Substitutions in a minibinder designed against cerato-platanin

The target is cerato-platanin from Fomitopsidaceae: MRVSVLSSLTALAMSTLVFAQITPPIYDEVSFSSKYTDTNASVDTLTCGDQLAAEGYATVGAIPGNIAGFANITSADSSLCGKCYVLEYAGAFLTVRVVDTAGDGFVVTKGAYETLTGNQTPIPPSVDARVLEGPTSC

The starting binder is: VEEKDGFNIKFIIKKNKSITIGISIYEDKNYVYFVVYIQIKINGKPIYKSKKKYKYKKKKNKYKYYKKKIIIILKKIIKIIIKYILQ

The two are predicted to dock like this:
Amino acid sequence: MRVSVLSSLTALAMSTLVFAQITPPIYDEVSFSSKYTDTNASVDTLTCGDQLAAEGYATVGAIPGNIAGFANITSADSSLCGKCYVLEYAGAFLTVRVVDTAGDGFVVTKGAYETLTGNQTPIPPSVDARVLEGPTSC
Amino acid sequence: VEEKDGFNIKFIIKKNKSITIGISIYEDKNYVYFVVYIQIKINGKPIYKSKKKYKYKKKKNKYKYYKKKIIIILKKIIKIIIKYILQ
């Protein structure tokens, strides 16, 4: 029953600020794939490929940051293409740039997934990660 | 399978300042963890980021104990907001 403290902070913010909003936590599934390991692959293999090429990125390896597929990217002209999300799981953080579609949630590299999931043994095939921020400029 | 709880707070001040706060709460057998994410932006540009994990040993009077720890964390957050918004 931690909601009453949050409600008090909301009421105070409404009396002193232009706008304050408290929302419930947002989670989404994070899994991994080998799809993004070929750094020489053309960005044309990615759903956001045309936008990435227009930004000057020719290959998967040229794209800055930890790239990911994201289920909410449903077409090449999605406004989410190239945006970043901050993910958190069990106190570990991972920022991803979404560049491709996915079947569900976020699909990252195995290395990025290990950063997020830490020393879990065995490594789970997916986790529900907290989506702390996004879509946002990277 | 730990119980997950949490919340987000977003403040928008004079259209050009925003504060994003994410708090996640985890439990294991012996400990409660508060994971706190803070980002402050002015004109869309981040000027402050913080990612912190607070670990506390579980106590029998969970409600009173958690309330105290949440209040301490919120006081720290308020001090950060004052420092960066009022400068």
């Amino acid at each position: 029953m931690r909601v009453s403290v949050l409600s008090s902070l909301t009421a105070l913010a409404m009396s002193t600020l232009v706008f304050a909003q408290i929302t419930p936590p947002i989670y989404d599934e994070v899994s991994f794939s080998s799809k993004y390991t070929d750094t020489n692959a053309s960005v044309d293999t990615l759903t956001c490929g045309d936008q990435l090429a227009a930004e000057g990125y020719a290959t998967v390896g040229a794209i800055p940051g930890n790239i990911a597929g994201f289920a909410n990217i449903t077409s090449a002209d999605s406004s989410l293409c190239g945006k970043c999300y901050v993910l958190e799981y069990a106190g570990a953080f991972l920022t991803v740039r979404v560049v491709d579609t996915a079947g569900d949630g976020f699909v990252v590299t195995k290395g990025a997934y290990e950063t997020l999931t830490g020393n879990q043994t065995p490594i789970p095939p997916s986790v529900d990660a907290r989506v702390l921020e996004g879509p946002t400029s990277c | 399978v730990e119980e997950k709880d949490g919340f987000n707070i977003k403040f928008i001040i004079k259209k050009n300042k925003s504060i994003t706060i994410g708090i996640s709460i985890y439990e294991d057998k012996n400990y409660v963890y508060f994971v706190v994410y803070i980002q402050i932006k002015i004109n869309g540009k981040p000027i402050y980021k913080s990612k912190k994990k607070y670990k506390y040993k579980k106590k029998k009077n969970k409600y009173k104990y958690y309330k105290k720890k949440i209040i301490i964390i919120l006081k720290k957050i308020i001090k950060i907001i004052i420092k960066y918004i009022l400068q």

All structures and effects described here were computed, and none was determined by experiment.

The first variant combined F11->K, I12->M and K51->F in the binder's first and fourth strands, and it ranked worse than the starting design. F11 had rested against target A13 and A20, I12 had paired its backbone with target F19, and K51 had touched target F93. The variant could not be placed reliably on the target. A charged lysine probably suited the nonpolar alanine patch poorly, though its effect was not tested alone.

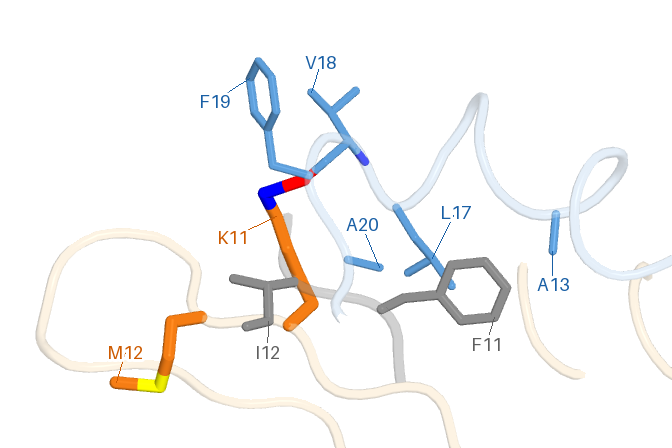
F11->K and I12->M near target A13, F19 and A20, with old side chains in gray, new ones in orange and target residues in blue. In every panel, a dashed line is a polar contact in that particular model; the text goes by what most predictions agree on, which may be fewer bonds.

G6->L, I13->N, I25->E and Q39->S together underperformed the starting design in silico, with no dependable binding geometry. In the first strand, G6 had only grazed target P25 and R130, and I13 target L17. Third-strand Q39 had hydrogen-bonded to target E133, which a short serine might not reach. Second-strand I25 had no steady target contact, so a charge there may have disturbed the binder's own fold.

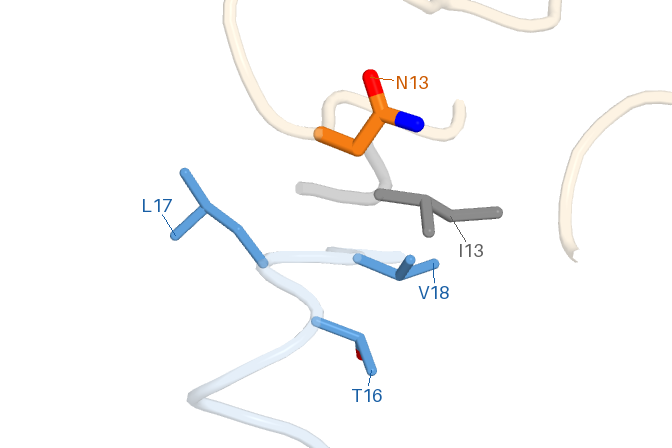
I13->N beside target T16, L17 and V18.

With V35->Y alone, in the third strand, predicted binding was weaker than at the start. The valine had nestled against target E88, G91 and F93, whereas the tyrosine variant had no convincing placement. The likely explanation is that this spot had too little room for an aromatic ring.

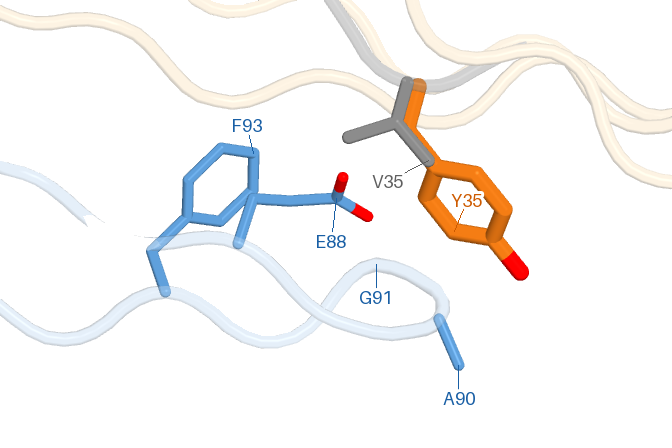
V35->Y among target E88, G91 and F93.

The combination K10->R, F11->S and V35->P was also computed to be unfavorable, leaving the starting design in place. Binder K10 had paired its backbone with target Q21, while F11 and V35 had supplied nonpolar packing. No trustworthy complex emerged. Serine offers little nonpolar surface and proline can disrupt the middle of a strand, so either could have contributed.

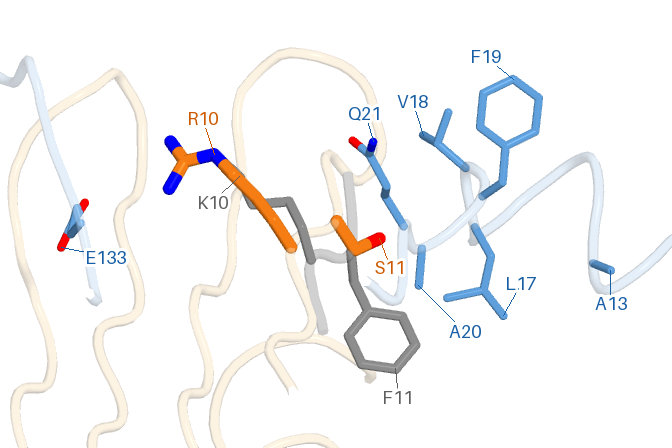
F11->S and K10->R near target A13, A20 and Q21.

F7->Y, Y26->R and L74->K ranked far worse than the start, and the binding mode became uncertain. Binder F7 had leaned on target L6, and helix residue L74 on target L9. Second-strand Y26 had packed against target E88 and A90, hydrogen-bonding to the E88 side chain and A90 backbone. All three replacements were more polar, which plausibly cost hydrophobic packing.

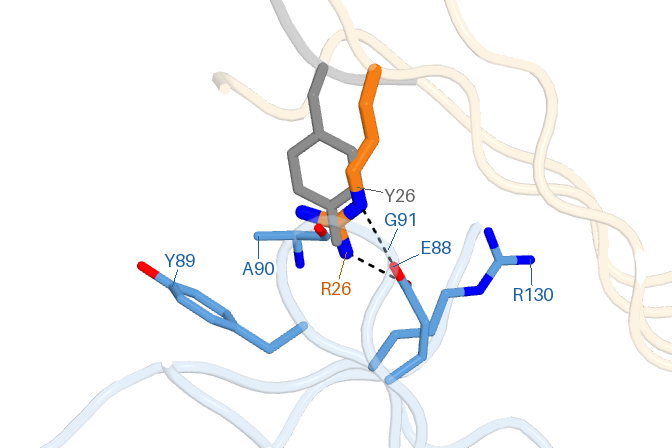
Y26->R near target E88, A90 and R130.

G6->A outperformed the starting design in silico and became the best design so far. Where glycine had barely reached target P25 and R130, alanine packed against both. Binder N8 gained a hydrogen bond to the target P24 backbone, although binder Y37 and Q39 lost theirs to target E133. The methyl group probably filled a small gap, and it may also have steadied the first strand.

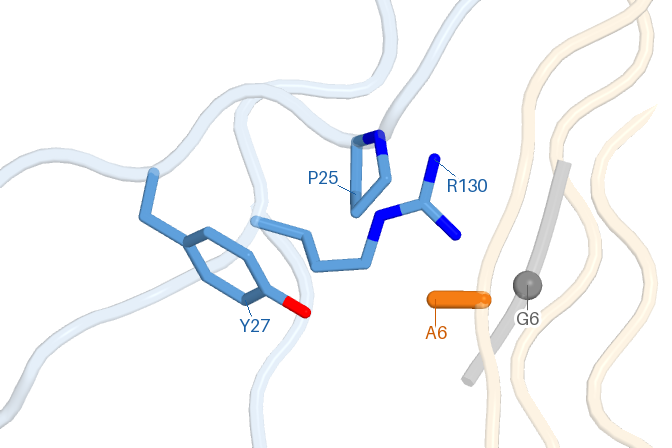
G6->A beside target P25 and R130.

The modelled interface deteriorated sharply with I12->F, I25->E, Y37->M and K51->L, and these were dropped. Third-strand Y37 had covered target V86, F93, L132 and E133, while binder K51 had touched target F93 and hydrogen-bonded to T95. With no reliable complex to inspect, the loss of the broad tyrosine ring was one suspect, and the recurring charge at binder position 25 another.

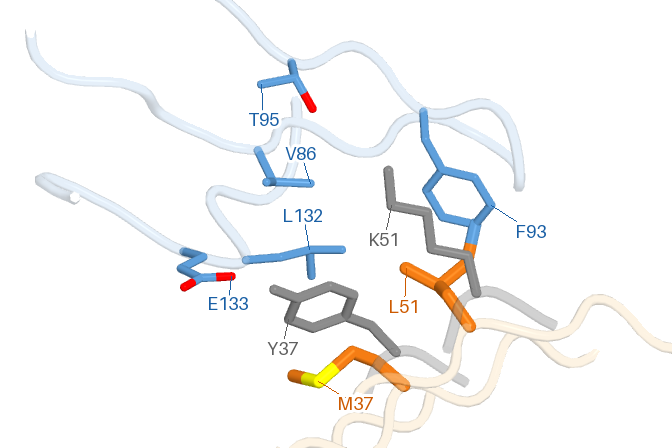
Y37->M and K51->L near target V86, F93, T95 and L132.

A6->G, G22->A and Y37->F ranked far below the best design so far and yielded no well-defined complex. The reversion removed the helpful methyl next to target P25 and R130. Phenylalanine kept the ring at binder position 37 but lacked a hydroxyl for target E133. Second-strand G22 had only brushed target R130 and L132. The three effects could not be separated.

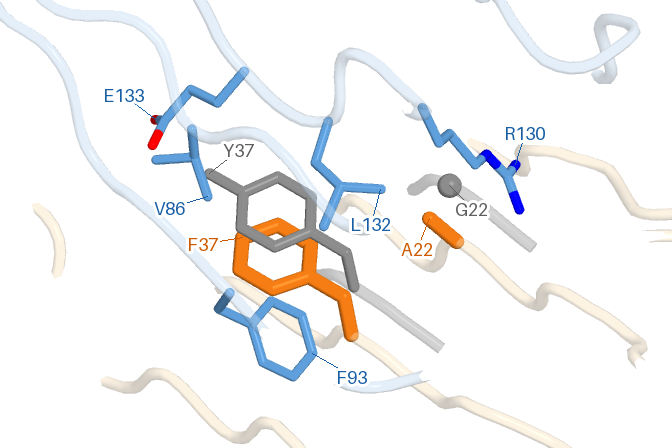
Y37->F and G22->A near target F93, R130, L132 and E133.

I78->F, in the binder's helix, left predicted binding about the same and was not kept. Isoleucine had packed against target L12, but phenylalanine found no steady partner. Elsewhere, binder F7 gained contact with target I22 and binder K14 paired with the target L17 backbone, while binder F11 lost target A13. These shifts may have cancelled out.

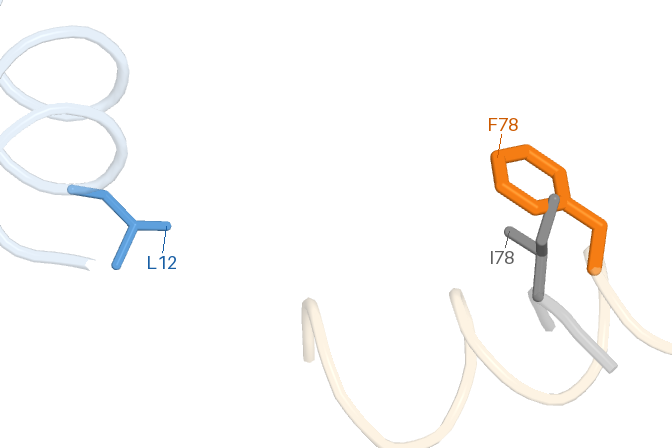
I78->F near target L12.

T20->K, in the second strand, also ranked about level with the best design so far and was left behind. Threonine had scarcely touched target L132 and E133, whereas lysine formed a salt bridge with E133. Binder F7 traded target L6 for I22, and binder F11 and Y37 lost target A13 and V86, respectively. The lost packing may have offset the new charge pair.

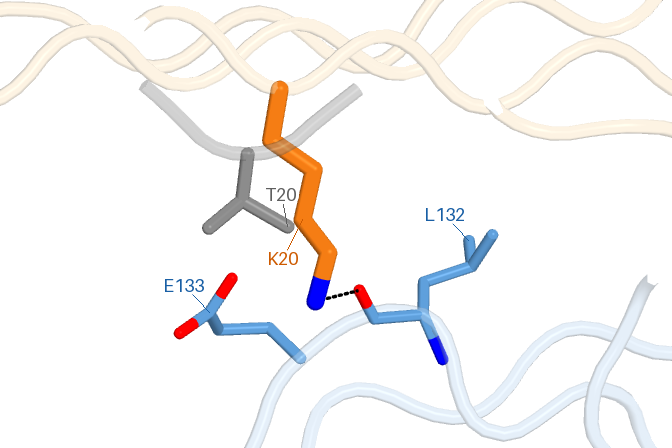
T20->K beside target L132 and E133.

K10->N, I12->L and I13->L, all in the first strand, were computed to be favorable and were carried forward. N10 kept the backbone pairing with target Q21 and added a hydrogen bond to target T23. Binder L12 paired with target V18 as well as F19 and packed on V18, while binder L13 lay against target T16 and L17 instead of V18. Binder K14 now paired with target T16 too. Together the substitutions appeared to extend the pairing between the two chains.

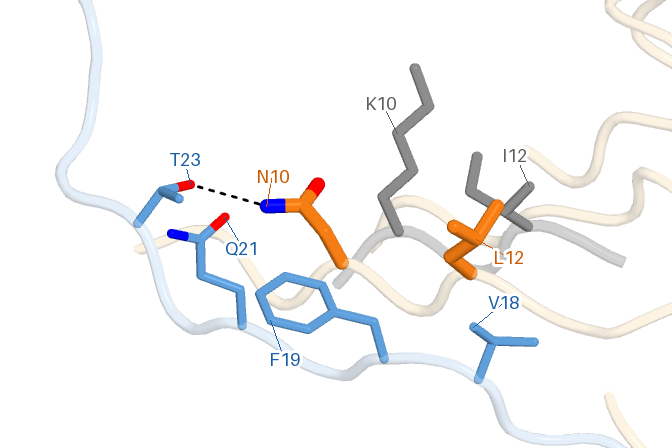
K10->N and I12->L along target V18, F19, Q21 and T23.

Predicted binding was much weaker with E3->R, A6->G and P46->V, so none was retained. In the first strand, R3 kept the glutamate's contacts with target Y27 and added a salt bridge to target D128. However, G6 gave up the packing on target P25, and binder N8 and N10 lost side-chain hydrogen bonds around target T23 and P24. Fourth-strand V46 lost a faint contact with target T136. The result fitted a preference for alanine at binder position 6, without isolating it.

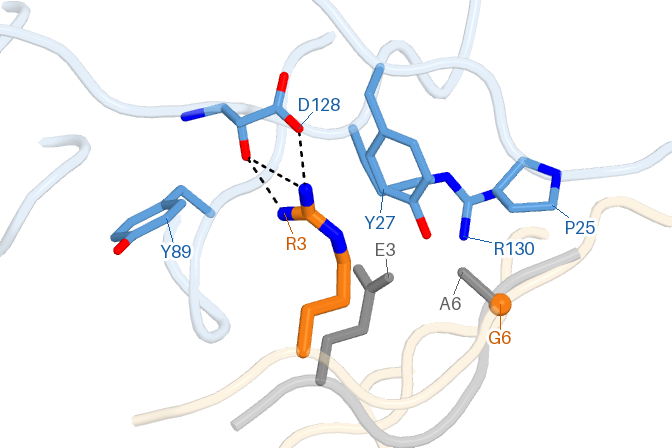
E3->R and A6->G near target P25, Y27 and D128.

Y26->F underperformed the best design so far in silico and was discarded. The ring still lay against target A90 and now G91, but the hydrogen bonds to target E88 and the A90 backbone disappeared, as did the packing on E88. Binder N8 also lost hydrogen bonds to target T23 and P24. Since only a hydroxyl was removed, that group probably anchored the ring at this partly polar site.

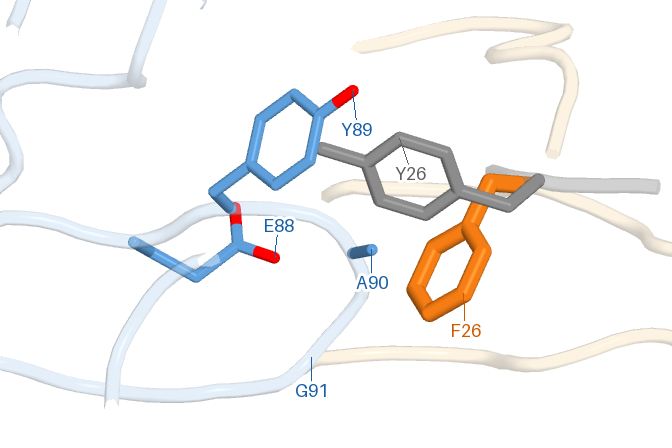
Y26->F beside target E88, A90 and G91.

F7->L, K14->S, K67->R and I78->L ranked worse and were not adopted. Binder L7 kept its backbone hydrogen bond to target R130 but packed on target L6 instead of I22. S14 lost the pairing and packing with target T16. In the helix, L78 exchanged packing on target L9 for a glancing contact with target L12, and position 67 stayed off the interface. A looser first strand was a plausible cause, as binder N8 and N10 also lost hydrogen bonds to target T23.

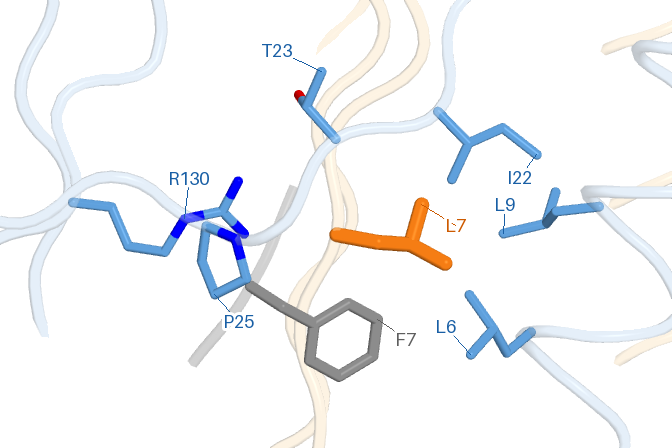
F7->L near target L6, I22 and R130.

The modelled interface improved with V35->I, P46->V and K51->P, giving a new best design so far. I35 met target E88, G91 and F93 as valine had, suggesting that a slightly larger branched side chain fitted where tyrosine had not. P51 stayed against target F93 but lost the hydrogen bond to target T95, and V46 hardly touched the target. Binder N10 and Q39 gained hydrogen bonds to the backbones of target Q21 and L132, respectively. No single substitution could be credited.

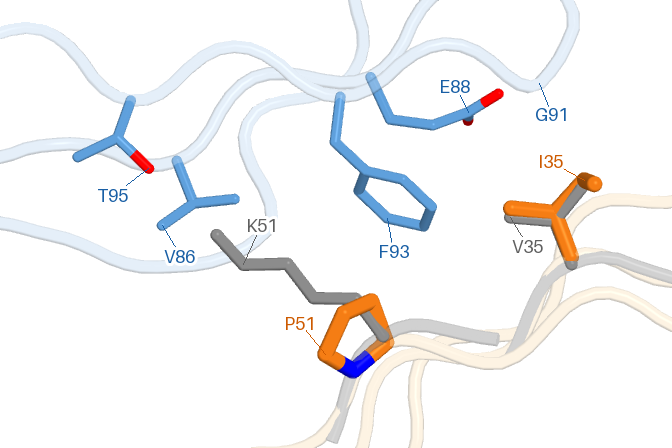
V35->I and K51->P near target E88, G91, F93 and T95.

V1->M, F11->L and I78->F strengthened predicted binding further and were kept. M1, in the binder's terminal loop, packed on target A90 as valine had. L11 preserved the packing on target L17 and A20, staying nonpolar where the earlier lysine and serine had not. F78 reached target A13, whereas isoleucine had by then no steady contact, and binder I85 joined it. Because I78->F had been neutral earlier, any benefit from it probably depended on other substitutions.

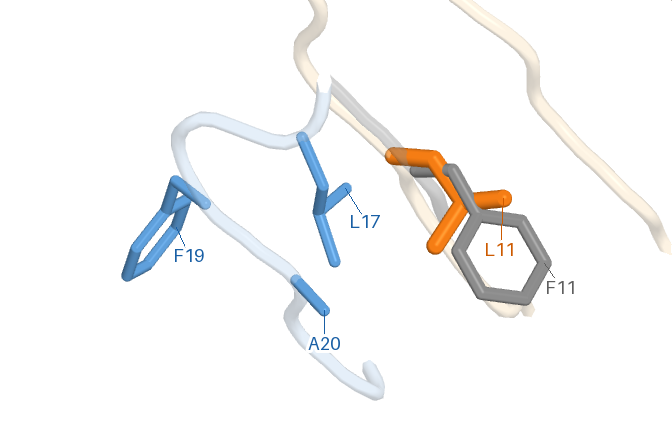
F11->L beside target L17, F19 and A20.

K14->Y, K49->E and L86->P were computed to be strongly unfavorable and went no further. Y14 held on to target T16 but lost a hydrogen bond to the target S15 backbone. The charge reversal at fourth-strand position 49 removed a salt bridge with target E133 and may have repelled it. Binder P86 lost the leucine's packing on target L12, and binder F78 and I85 left target A13, perhaps because proline distorted the helix end.

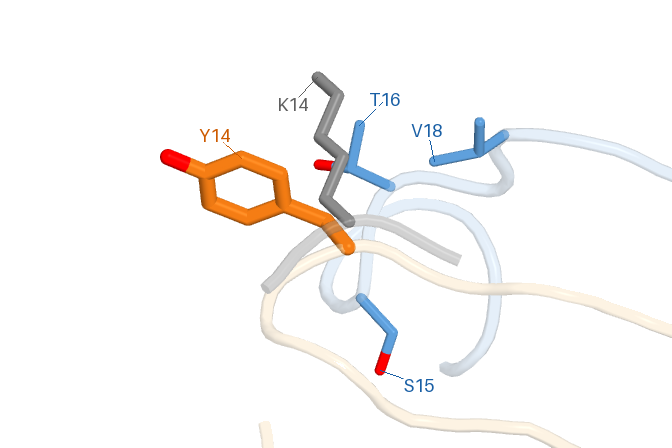
K14->Y near target S15, T16 and V18.

E3->L, G22->A, Q39->L and Y63->L ranked better than the best design so far and were accepted. L3 gave up the hydrogen bond and most of the contact with target Y27. L39 still packed on target E133 but lost the hydrogen bond to the target L132 backbone. A22 only skimmed target R130 and L132, as glycine had, and helix position 63 stayed away from the target. These contacts did not explain the gain, which may have arisen within the binder's fold.

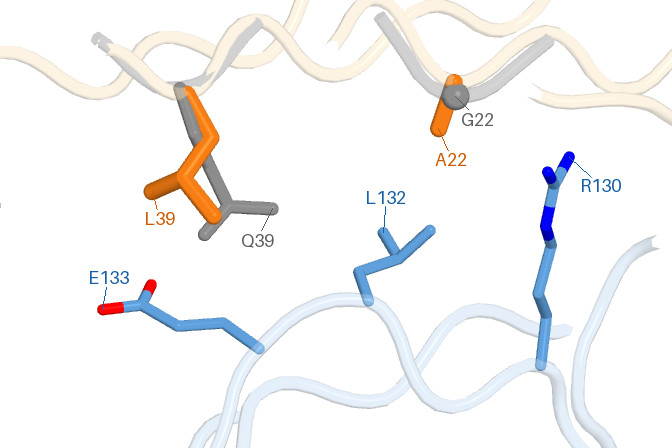
Q39->L and G22->A near target R130, L132 and E133.

That variant was the best overall, ranking far better than the start with a confidently predicted interface. Its sequence is: MELKDAFNINLLLKKNKSITIAISIYEDKNYVYFIVYILIKINGKVIYKSPKKYKYKKKKNKLKYYKKKIIIILKKIFKIIIKYILQ

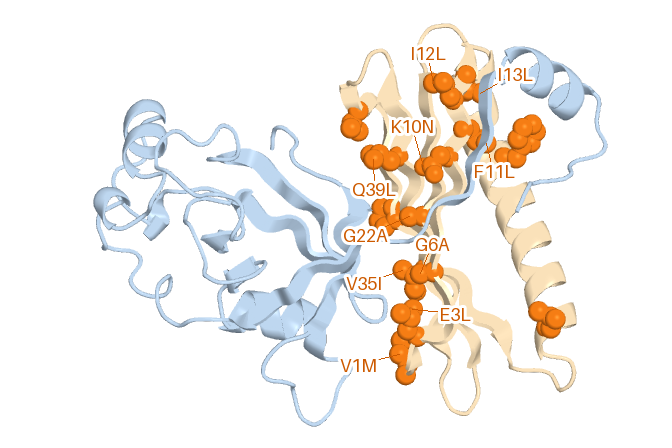
The final complex, with the target in pale blue, the binder in pale orange and side chains that differ from the start as orange spheres.

The predictions favored a binder whose first strand paired with the target backbone between T16 and T23. Along that strand, the preferred side chains were alanine at 6 against target P25, phenylalanine at 7 against target I22, asparagines at 8 and 10 for hydrogen bonds around target T23, leucines at 11 to 13 against target L17 to A20, and lysine at 14 beside target T16. On the neighboring strands, they favored the hydroxyls of S24 and Y26 toward target E88, a branched aliphatic residue at 35 and tyrosine at 37 over target F93, and lysine at 49 opposite target E133. Nonpolar binder helix residues at 78, 85 and 86 covered target L9, L12 and A13.

The clearest things to avoid in these predictions were glycine at binder position 6, a bulky ring at 35 and loss of the hydroxyl at 26. Polar residues at 11, glutamate at 25 or 49, replacements for Y37 and proline at 86 appeared only in losing combinations, so those warnings are less certain. Variants that added a salt bridge while losing packing elsewhere were not favored.